# A nanobody against an AfsA-related hotdog domain protein

The target is an AfsA-related hotdog domain-containing protein from Gammaproteobacteria, possibly represented here by a single domain.

Target sequence: MCSLEKFVNDKSNVNSHKKQDENILIGASEPVEHKNNLYVMPLIIDERCELMSDHQTGQHIQGMLLVEAGRQAFIAVTEEWIYSKEVGRYYVINEMAINFSNFVFPLPALIHFEFFEKDINDRRGRFKGQVRVTQNQTVCATMDVSFTVYPSSMIYKKEKDLADVAVNTALLNVVTEIQQVAHA

Starting nanobody: QVQLVETGGGLVQAGGSLRLSCAASGRTSSINPMAWFRQAPGTEREFVALIGPGGRSHYADSVKGRFVISRDNDKNMAYLQMNSLKSEDTAIYYCGAEPSTGKYSGGYISMIAYWGQGTQVTVSS

The predicted pose of the binder on its target:
């Protein structure tokens, strides 16, 4: 069983659909040079996953696959090295920007994830960092990310409160628009 | 604030074993990675082992296979089991923890902001 499944989606086994294993794109992470802010892992492309997510007929890995691998990387590193496994956690991506500078071919490749900032308290953790995909010692993609990590129970309440506000705001906007059209 | 207190150091013969403990108190111990470093006279403090709150561990090459780091999140404790000790392992061993907030700039070791007072380990040949 791939260790990433526990970190990416605690509810994946409950949903019971079977394609999770072929969608895992990274191997186990290790700190680089004994640092606690820089981690490396192999990029792993299962042939079944490649067929599902790669629409290109060329010889390189599609950019959206690299985006997903990067997402898996910062989640897995954070789950494994920053947090305890005893509490389920929910990841909210606040910002994500990727730059593609070289093709990645279906050959050995590495993913680095580097924390730039952290701000952790009892209720949530906020992070900024960068994913880098390398092949043959060449940087091929760089993804800057900021994300926030919540206990799953806390985010459920927060999402409900935000959803209630969004619904009420939308209802007010619809009423206003109807009144404007009626006067036109 | 976080306070760290190391215990378990002492004198041991080469080939022997010793177990160090690090007690953390304060607000951050269960969230932050905990680490062991050591310093021999006339040298810089060097990395020994790191453990995250989930139990994942990482070791310096010089101790890999001989030392085992572990932690008990409920007790805010980290442990270093040292086996097959060599005279080169003689040093003051420090427990370290990183702060809950900060920017990671420049340095690998610079992210450890809380240090214990250290515990002496002496390995006689």
């Amino acid at each position: 069983m791939c260790s990433l499944e526990k970190f990416v989606n605690d509810k994946s086994n409950v949903n019971s659909h079977k394609k999770q294993d072929e969608n895992i794109l990274i191997g186990a992470s290790e700190p680089v040079e004994h640092k606690n802010n820089l981690y490396v892992m192999p990029l792993i492309i299962d042939e079944r996953c490649e067929l599902m997510s790669d629409h290109q007929t060329g010889q390189h890995i599609q950019g959206m696959l690299l985006v997903e691998a990067g997402r898996q990387a910062f989640i897995a590193v954070t789950e494994e090295w920053i947090y305890s496994k005893e509490v389920g956690r929910y990841y909210v991506i606040n910002e994500m920007a990727i730059n593609f500078s070289n093709f990645v071919f279906p050959l050995p490749a590495l993913i680095h994830f580097e924390f730039f900032e952290k701000d952790i308290n009892d209720r949530r953790g906020r992070f900024k960092g960068q994913v880098r995909v390398t092949q043959n010692q060449t940087v091929c993609a760089t993804m800057d990310v900021s994300f926030t990590v919540y206990p799953s129970s806390m985010i459920y309440k927060k999402e409900k409160d935000l959803a209630d506000v969004a619904v009420n705001t939308a209802l007010l906007n619809v009423v206003t628009e109807i009144q404007q059209v009626a006067h036109a | 604030q976080v306070q760290l207190v190391e215990t378990g150091g002492g004198l041991v013969q080469a080939g022997g074993s010793l177990r160090l403990s690090c007690a953390a108190s304060g607000r951050t111990s269960s969230i932050n990675p905990m680490a062991w470093f050591r310093q021999a006279p006339g040298t810089e403090r060097e990395f020994v082992a790191l453990i995250g709150p989930g139990g994942r561990s990482h070791y310096a090459d010089s101790v890999k296979g001989r030392f085992v780091i572990s932690r008990d999140n409920d007790k805010n404790m980290a442990y270093l089991q040292m086996n097959s000790l060599k005279s080169e392992d003689t040093a003051i061993y420090y427990c370290g923890a990183e702060p809950s907030t900060g920017k990671y700039s420049g340095g690998y070791i610079s992210m450890i902001a809380y240090w214990g007072q250290g515990t002496q380990v002496t390995v006689s040949s």

The site on the target comprises a loop region from P31 to Y39, a helix end and adjoining loop from E80 to S84, and a strand from F115 to I120. Numbering is sequential along each chain and follows no antibody scheme. All structures, and all verdicts on binding, are computed rather than measured. Each design mutates the best nanobody so far, called the working design, and is compared with it.

## CDR2 and CDR3 at the helix and strand

The first design is R56S+Y104P+Y108D. Binder R56 forms a salt bridge with target E80 and lies against W81, Y104 runs along target F115 to K118, and Y108 rests on target K35. The design ranks far lower and has no reliable pose. Proline lacks an amide hydrogen and may break the backbone pairing with target F116, although the other mutations could contribute.

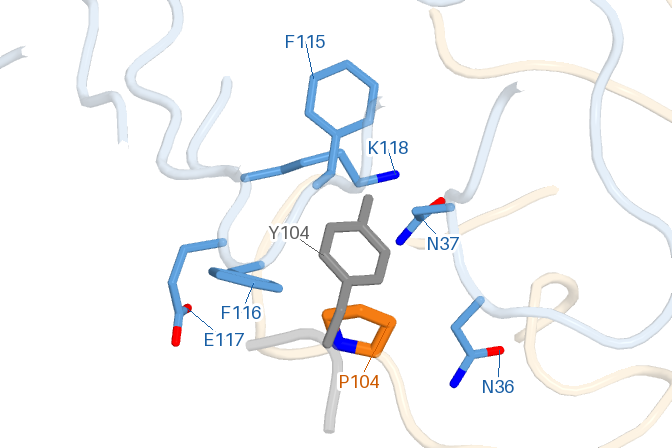
Y104P beside target N36, N37 and F115 to K118, with the old side chain gray, the new one orange and target residues blue. In every panel, a dashed line is a polar contact in that particular model; the text goes by what most predictions agree on, which may be fewer bonds.

G54Y+S57Y enlarges two CDR2 residues that graze target Y83 to K85 and W81, respectively. It is predicted to bind far worse, and its placement is uncertain. There may be too little room for the rings.

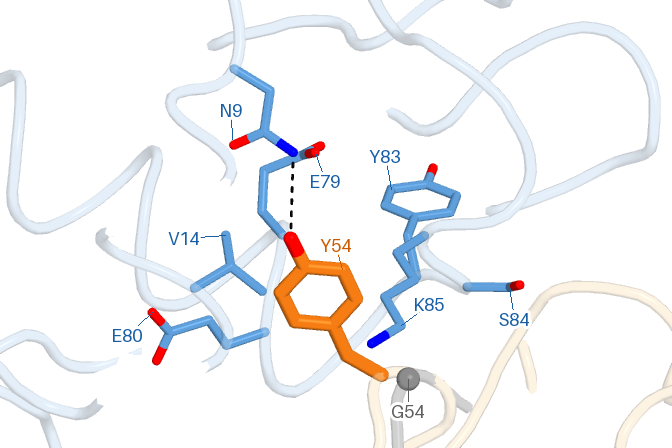
G54Y near target E79, E80 and Y83 to K85.

R27S+L50G+R56L changes a residue with no stable contact, one that brushes target P31, K35 and N36, and the partner of target E80. It is expected to reduce affinity greatly. No dependable complex emerges, plausibly in part because leucine cannot form the salt bridge.

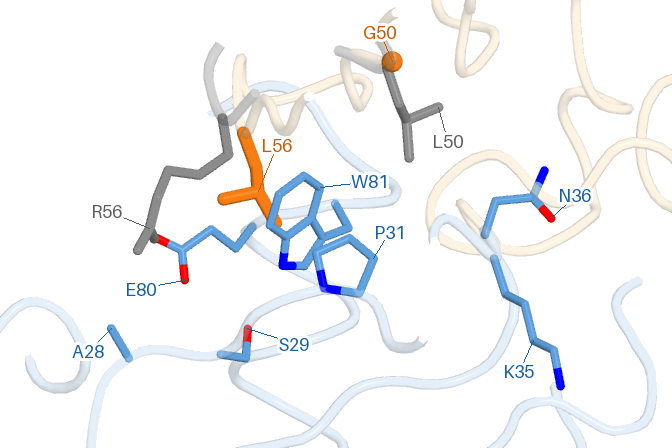
L50G+R56L laid onto the earlier pose, near target P31, K35, N36, E80 and W81.

## CDR3 between the strand and loop

In S100A+Y108I+M111F, the original serine pairs its backbone with target I120, the tyrosine meets target K35, and the methionine meets target N36 and N37. The design ranks about the same and is not kept. A100 retains the backbone bond, I108 touches target H34 to N36, and F111 touches target N36 and K118. The serine hydroxyl appears dispensable in this combination.

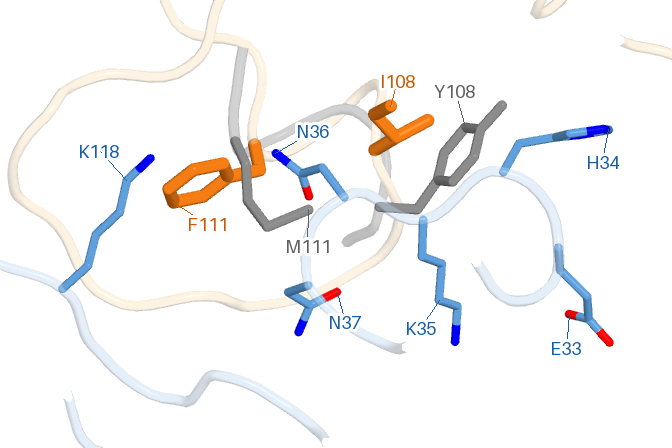
Y108I+M111F with target E33 to N37 and K118.

S57Q+S100D+Y108S alters the light contact with target W81, the residue paired with target I120, and the ring on target K35. This is a far poorer predicted binder, with no trustworthy pose. Aspartate near target D119 could be repelled, but its effect is not isolated.

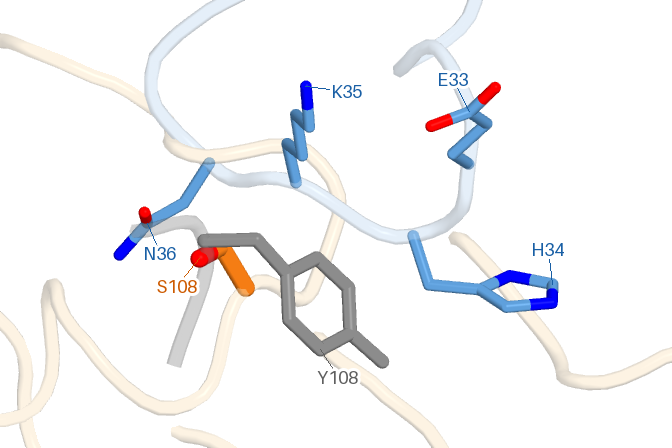
Y108S laid onto the earlier pose, beside target E33 to N36.

L50W+R56N+P99W replaces a leucine at the edge of the target loop, the arginine on target E80, and a proline whose backbone bonds to target K118. It ranks far lower and cannot be placed reliably. Crowding by the tryptophans and loss of the positive charge are both plausible causes.

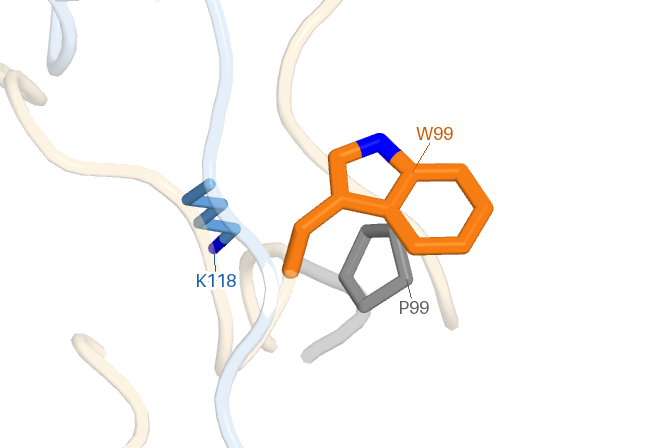
P99W laid onto the earlier pose, beside target K118.

E98D+S100D+Y104E changes two residues paired with the target strand, along with E98, which hydrogen-bonds to target N36 and forms a salt bridge with target K118. Predicted binding is far worse, and the pose is unresolved. The added acids may suit poorly a strand that already carries E117 and D119.

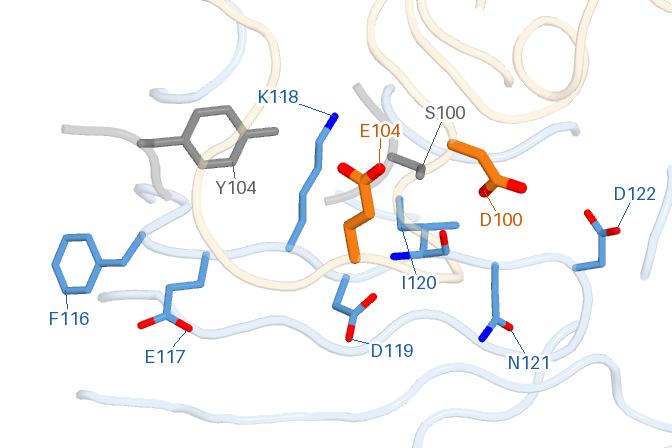
S100D+Y104E laid onto the earlier pose, along target F116 to D122.

Y108L alone replaces the ring resting on target K35. Predicted affinity is essentially unchanged, so the starting nanobody remains the working design. Leucine touches target H34 and K35, while binder P53 loses its contact with target S84. An aliphatic side chain seems sufficient in this background.

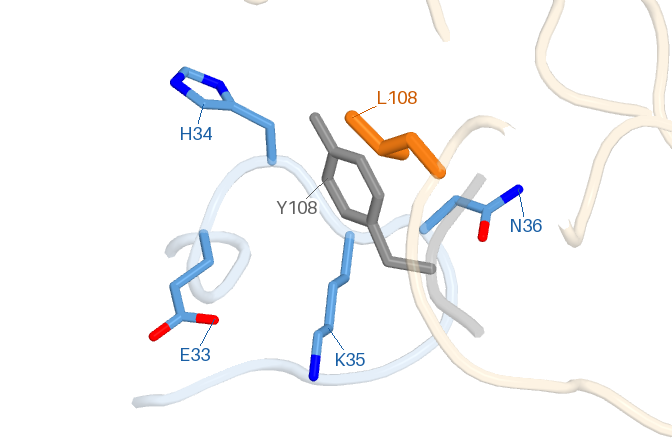
Y108L beside target E33 to N36.

P53L+S100K+Y108L combines that mutation with changes to the proline against target I82 to S84 and the serine paired with target I120. The design ranks far lower, without a credible pose. Since Y108L alone is tolerated, the cost probably involves P53L, S100K or their combination with it.

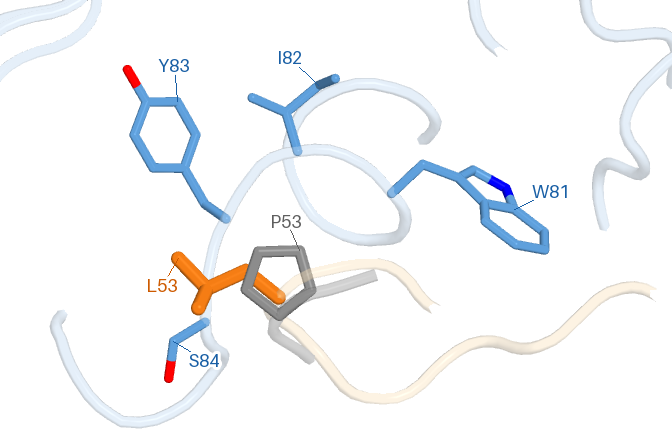
P53L laid onto the earlier pose, near target W81 to S84.

## Around target N36 and W81

Y59W+M111Q changes a tyrosine that skims target H34 and the methionine against target N36 and N37. It is expected to enhance affinity and becomes the working design. Q111 hydrogen-bonds to target N36, which binder Y108 now also touches, while W59 has no persistent contact. Pairing two amides may explain the gain, although neither mutation is tested alone.

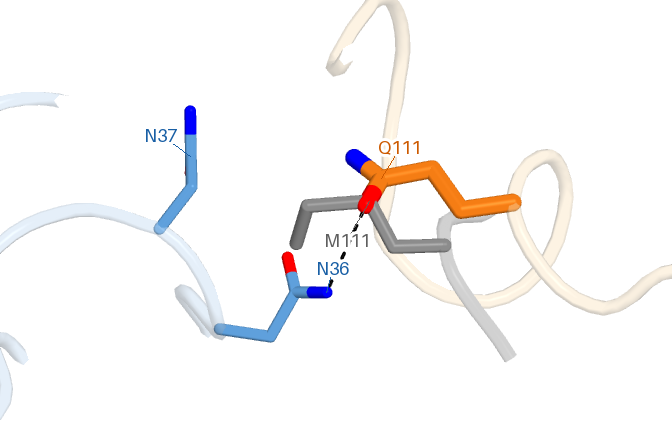
M111Q with target N36 and N37.

R56Y+E98W puts aromatic residues in place of the charged partners of target E80 and K118. The result is a far poorer predicted binder with no well-defined pose. Neither ring can form a salt bridge, which is a likely reason.

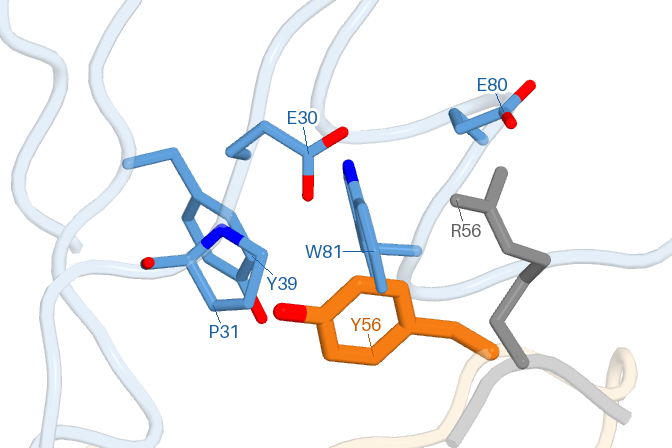
R56Y laid onto the earlier pose, near target P31, Y39, E80 and W81.

S57A removes the hydroxyl from a residue in marginal contact with target W81. It ranks higher and is carried forward. Alanine touches that residue just as lightly, so the contacts do not explain the gain.

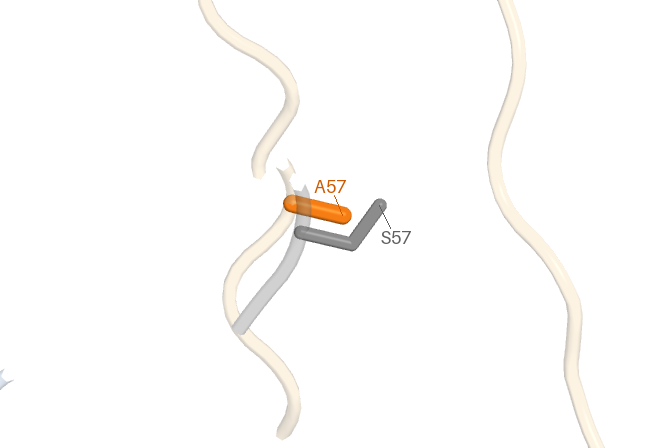
S57A, with no target residue close enough to be drawn.

## The edges of the site at K35 and I82

G106R+Y108R replaces a glycine that grazes target H34 and K35, and a tyrosine that now lies across target H34 to N36 and hydrogen-bonds to the K35 backbone. It is predicted to bind far worse. The pose shifts: R106 meets target F116, R108 scarcely reaches target K35, and binder R56 and I31 lose their packing against target E80 and I120, respectively. Added bulk and positive charge near a lysine may displace CDR3.

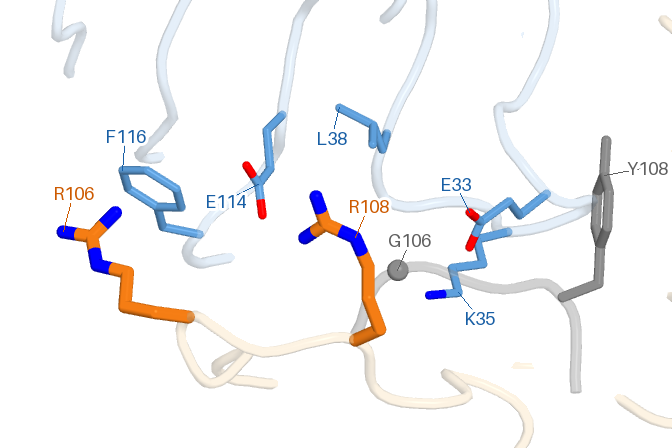
G106R+Y108R near target E33, K35 and F116, with the old binder laid onto the new pose.

P53L+P99S+Y108L alters the same tyrosine and two prolines, the first now only brushing target I82 and the second bonded through its backbone to target K118. The design ranks far lower. In a shifted pose, L53 meets target Y83 and S84, S99 keeps the backbone bond, and L108 retains only target N36. Binder H58 loses target Y39, and I31 loses target I120 and N121, suggesting a cost spread across the interface.

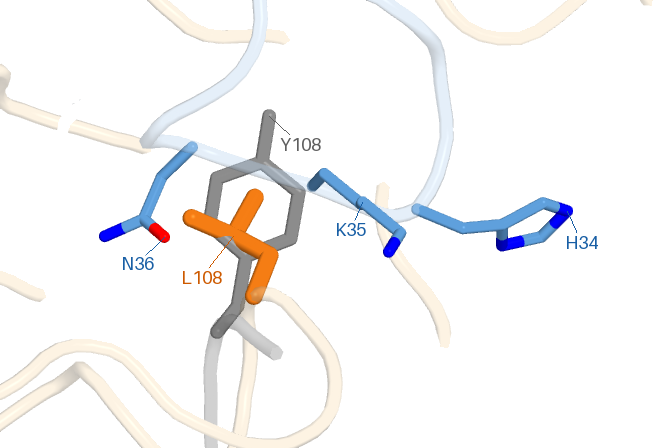
Y108L with target H34, K35 and N36.

Y108L is next made alone, removing the hydroxyl-bearing residue bonded to the backbone of target K35. This time it is expected to reduce affinity greatly. Leucine touches target H34 and N36, but the pose moves and binder H58 loses target Y39 and W81. The once neutral mutation may now matter because the tyrosine has acquired contacts that help hold this pose.

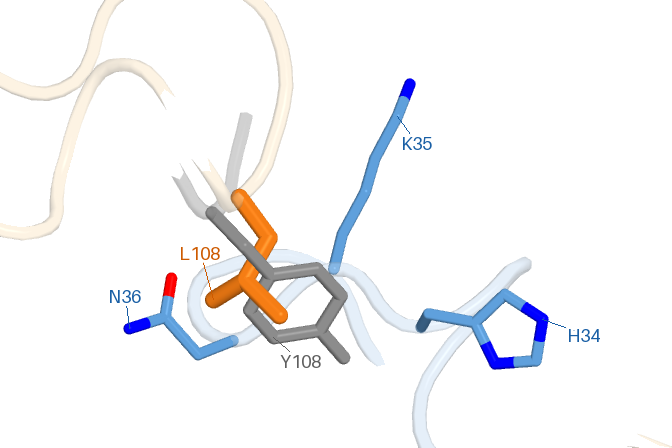
Y108L beside target H34 to N36.

P33S+G107N+Y108L joins the same mutation to changes at a proline lightly touching target K118 and a glycine lightly touching target H34 and N36. It is a better predicted binder and becomes the working design. L108 rests on target N36, S33 grazes it, and N107 has no stable contact. Elsewhere, binder N32 gains target K118, L50 gains target N36, and H58 bonds to the backbone of target H34, while I31 loses target I120 and N121. Replacing the proline, the glycine or both may reshape the loops enough to make the tyrosine unnecessary.

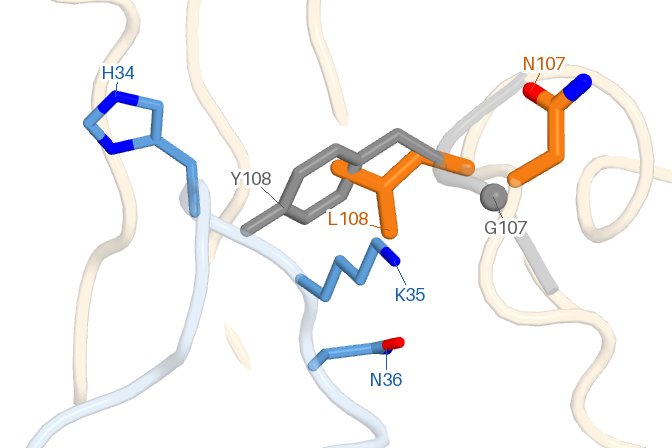
G107N+Y108L with target H34, K35 and N36.

P53L+P99S+S110D changes two prolines in slight contact with target I82 and K118, respectively, and a serine with no lasting contact. It ranks about level and is not adopted. The new residues remain peripheral, which may explain the tolerance, and binder S105 gains a backbone hydrogen bond to target N37.

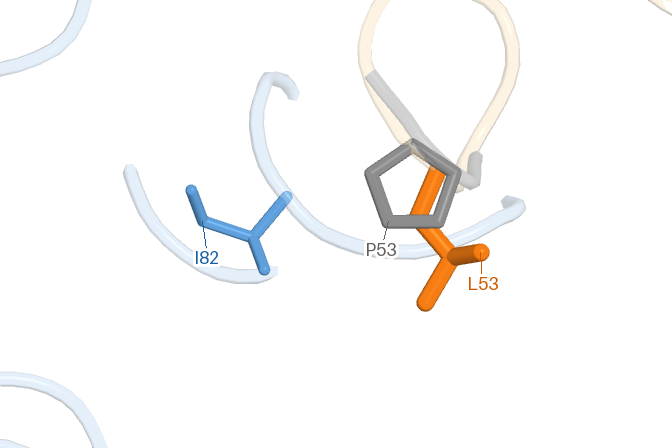
P53L beside target I82.

## The interface as a whole

The best design carries P33S+S57A+Y59W+G107N+Y108L+M111Q. It ranks far higher than the starting nanobody, and its interface is predicted with confidence.

Final sequence: QVQLVETGGGLVQAGGSLRLSCAASGRTSSINSMAWFRQAPGTEREFVALIGPGGRAHWADSVKGRFVISRDNDKNMAYLQMNSLKSEDTAIYYCGAEPSTGKYSGNLISQIAYWGQGTQVTVSS

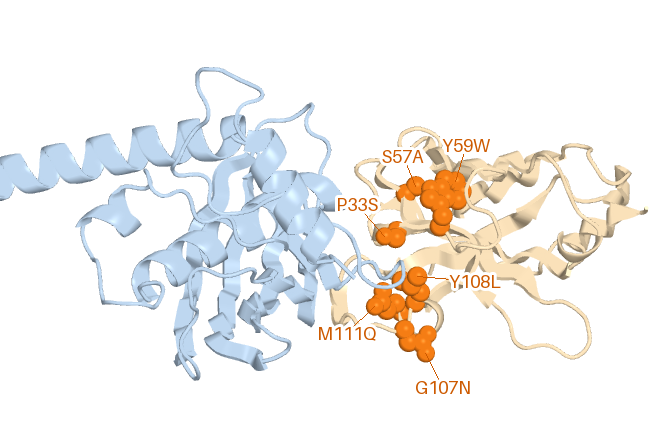
The final complex, with the target pale blue, the binder pale orange and side chains that differ from the start as orange spheres.

The predictions favor a CDR3 whose backbone at S100, G102 and Y104 pairs with target I120, K118 and F116, with the large Y104 side chain spanning the target strand and loop. They also favor complementary charges, with binder R56 facing target E80 and binder E98 facing target K118. These positions are never mutated alone, so their individual importance is inferred.

At the target loop, the favored arrangement has polar E98 and Q111 bonding to target N36, hydrophobic L50 and L108 lying against it, and H58 reaching from that loop to target W81. Alanine is preferred to serine at binder position 57.

The predictions disfavor combinations that remove either salt bridge, replace Y104 with proline or glutamate, put a charge at binder position 100 or 108, or enlarge positions 54 and 57. The choice at position 108 depends on its surroundings: once tyrosine bonds to the target backbone, leucine is favored only in the company of P33S+G107N.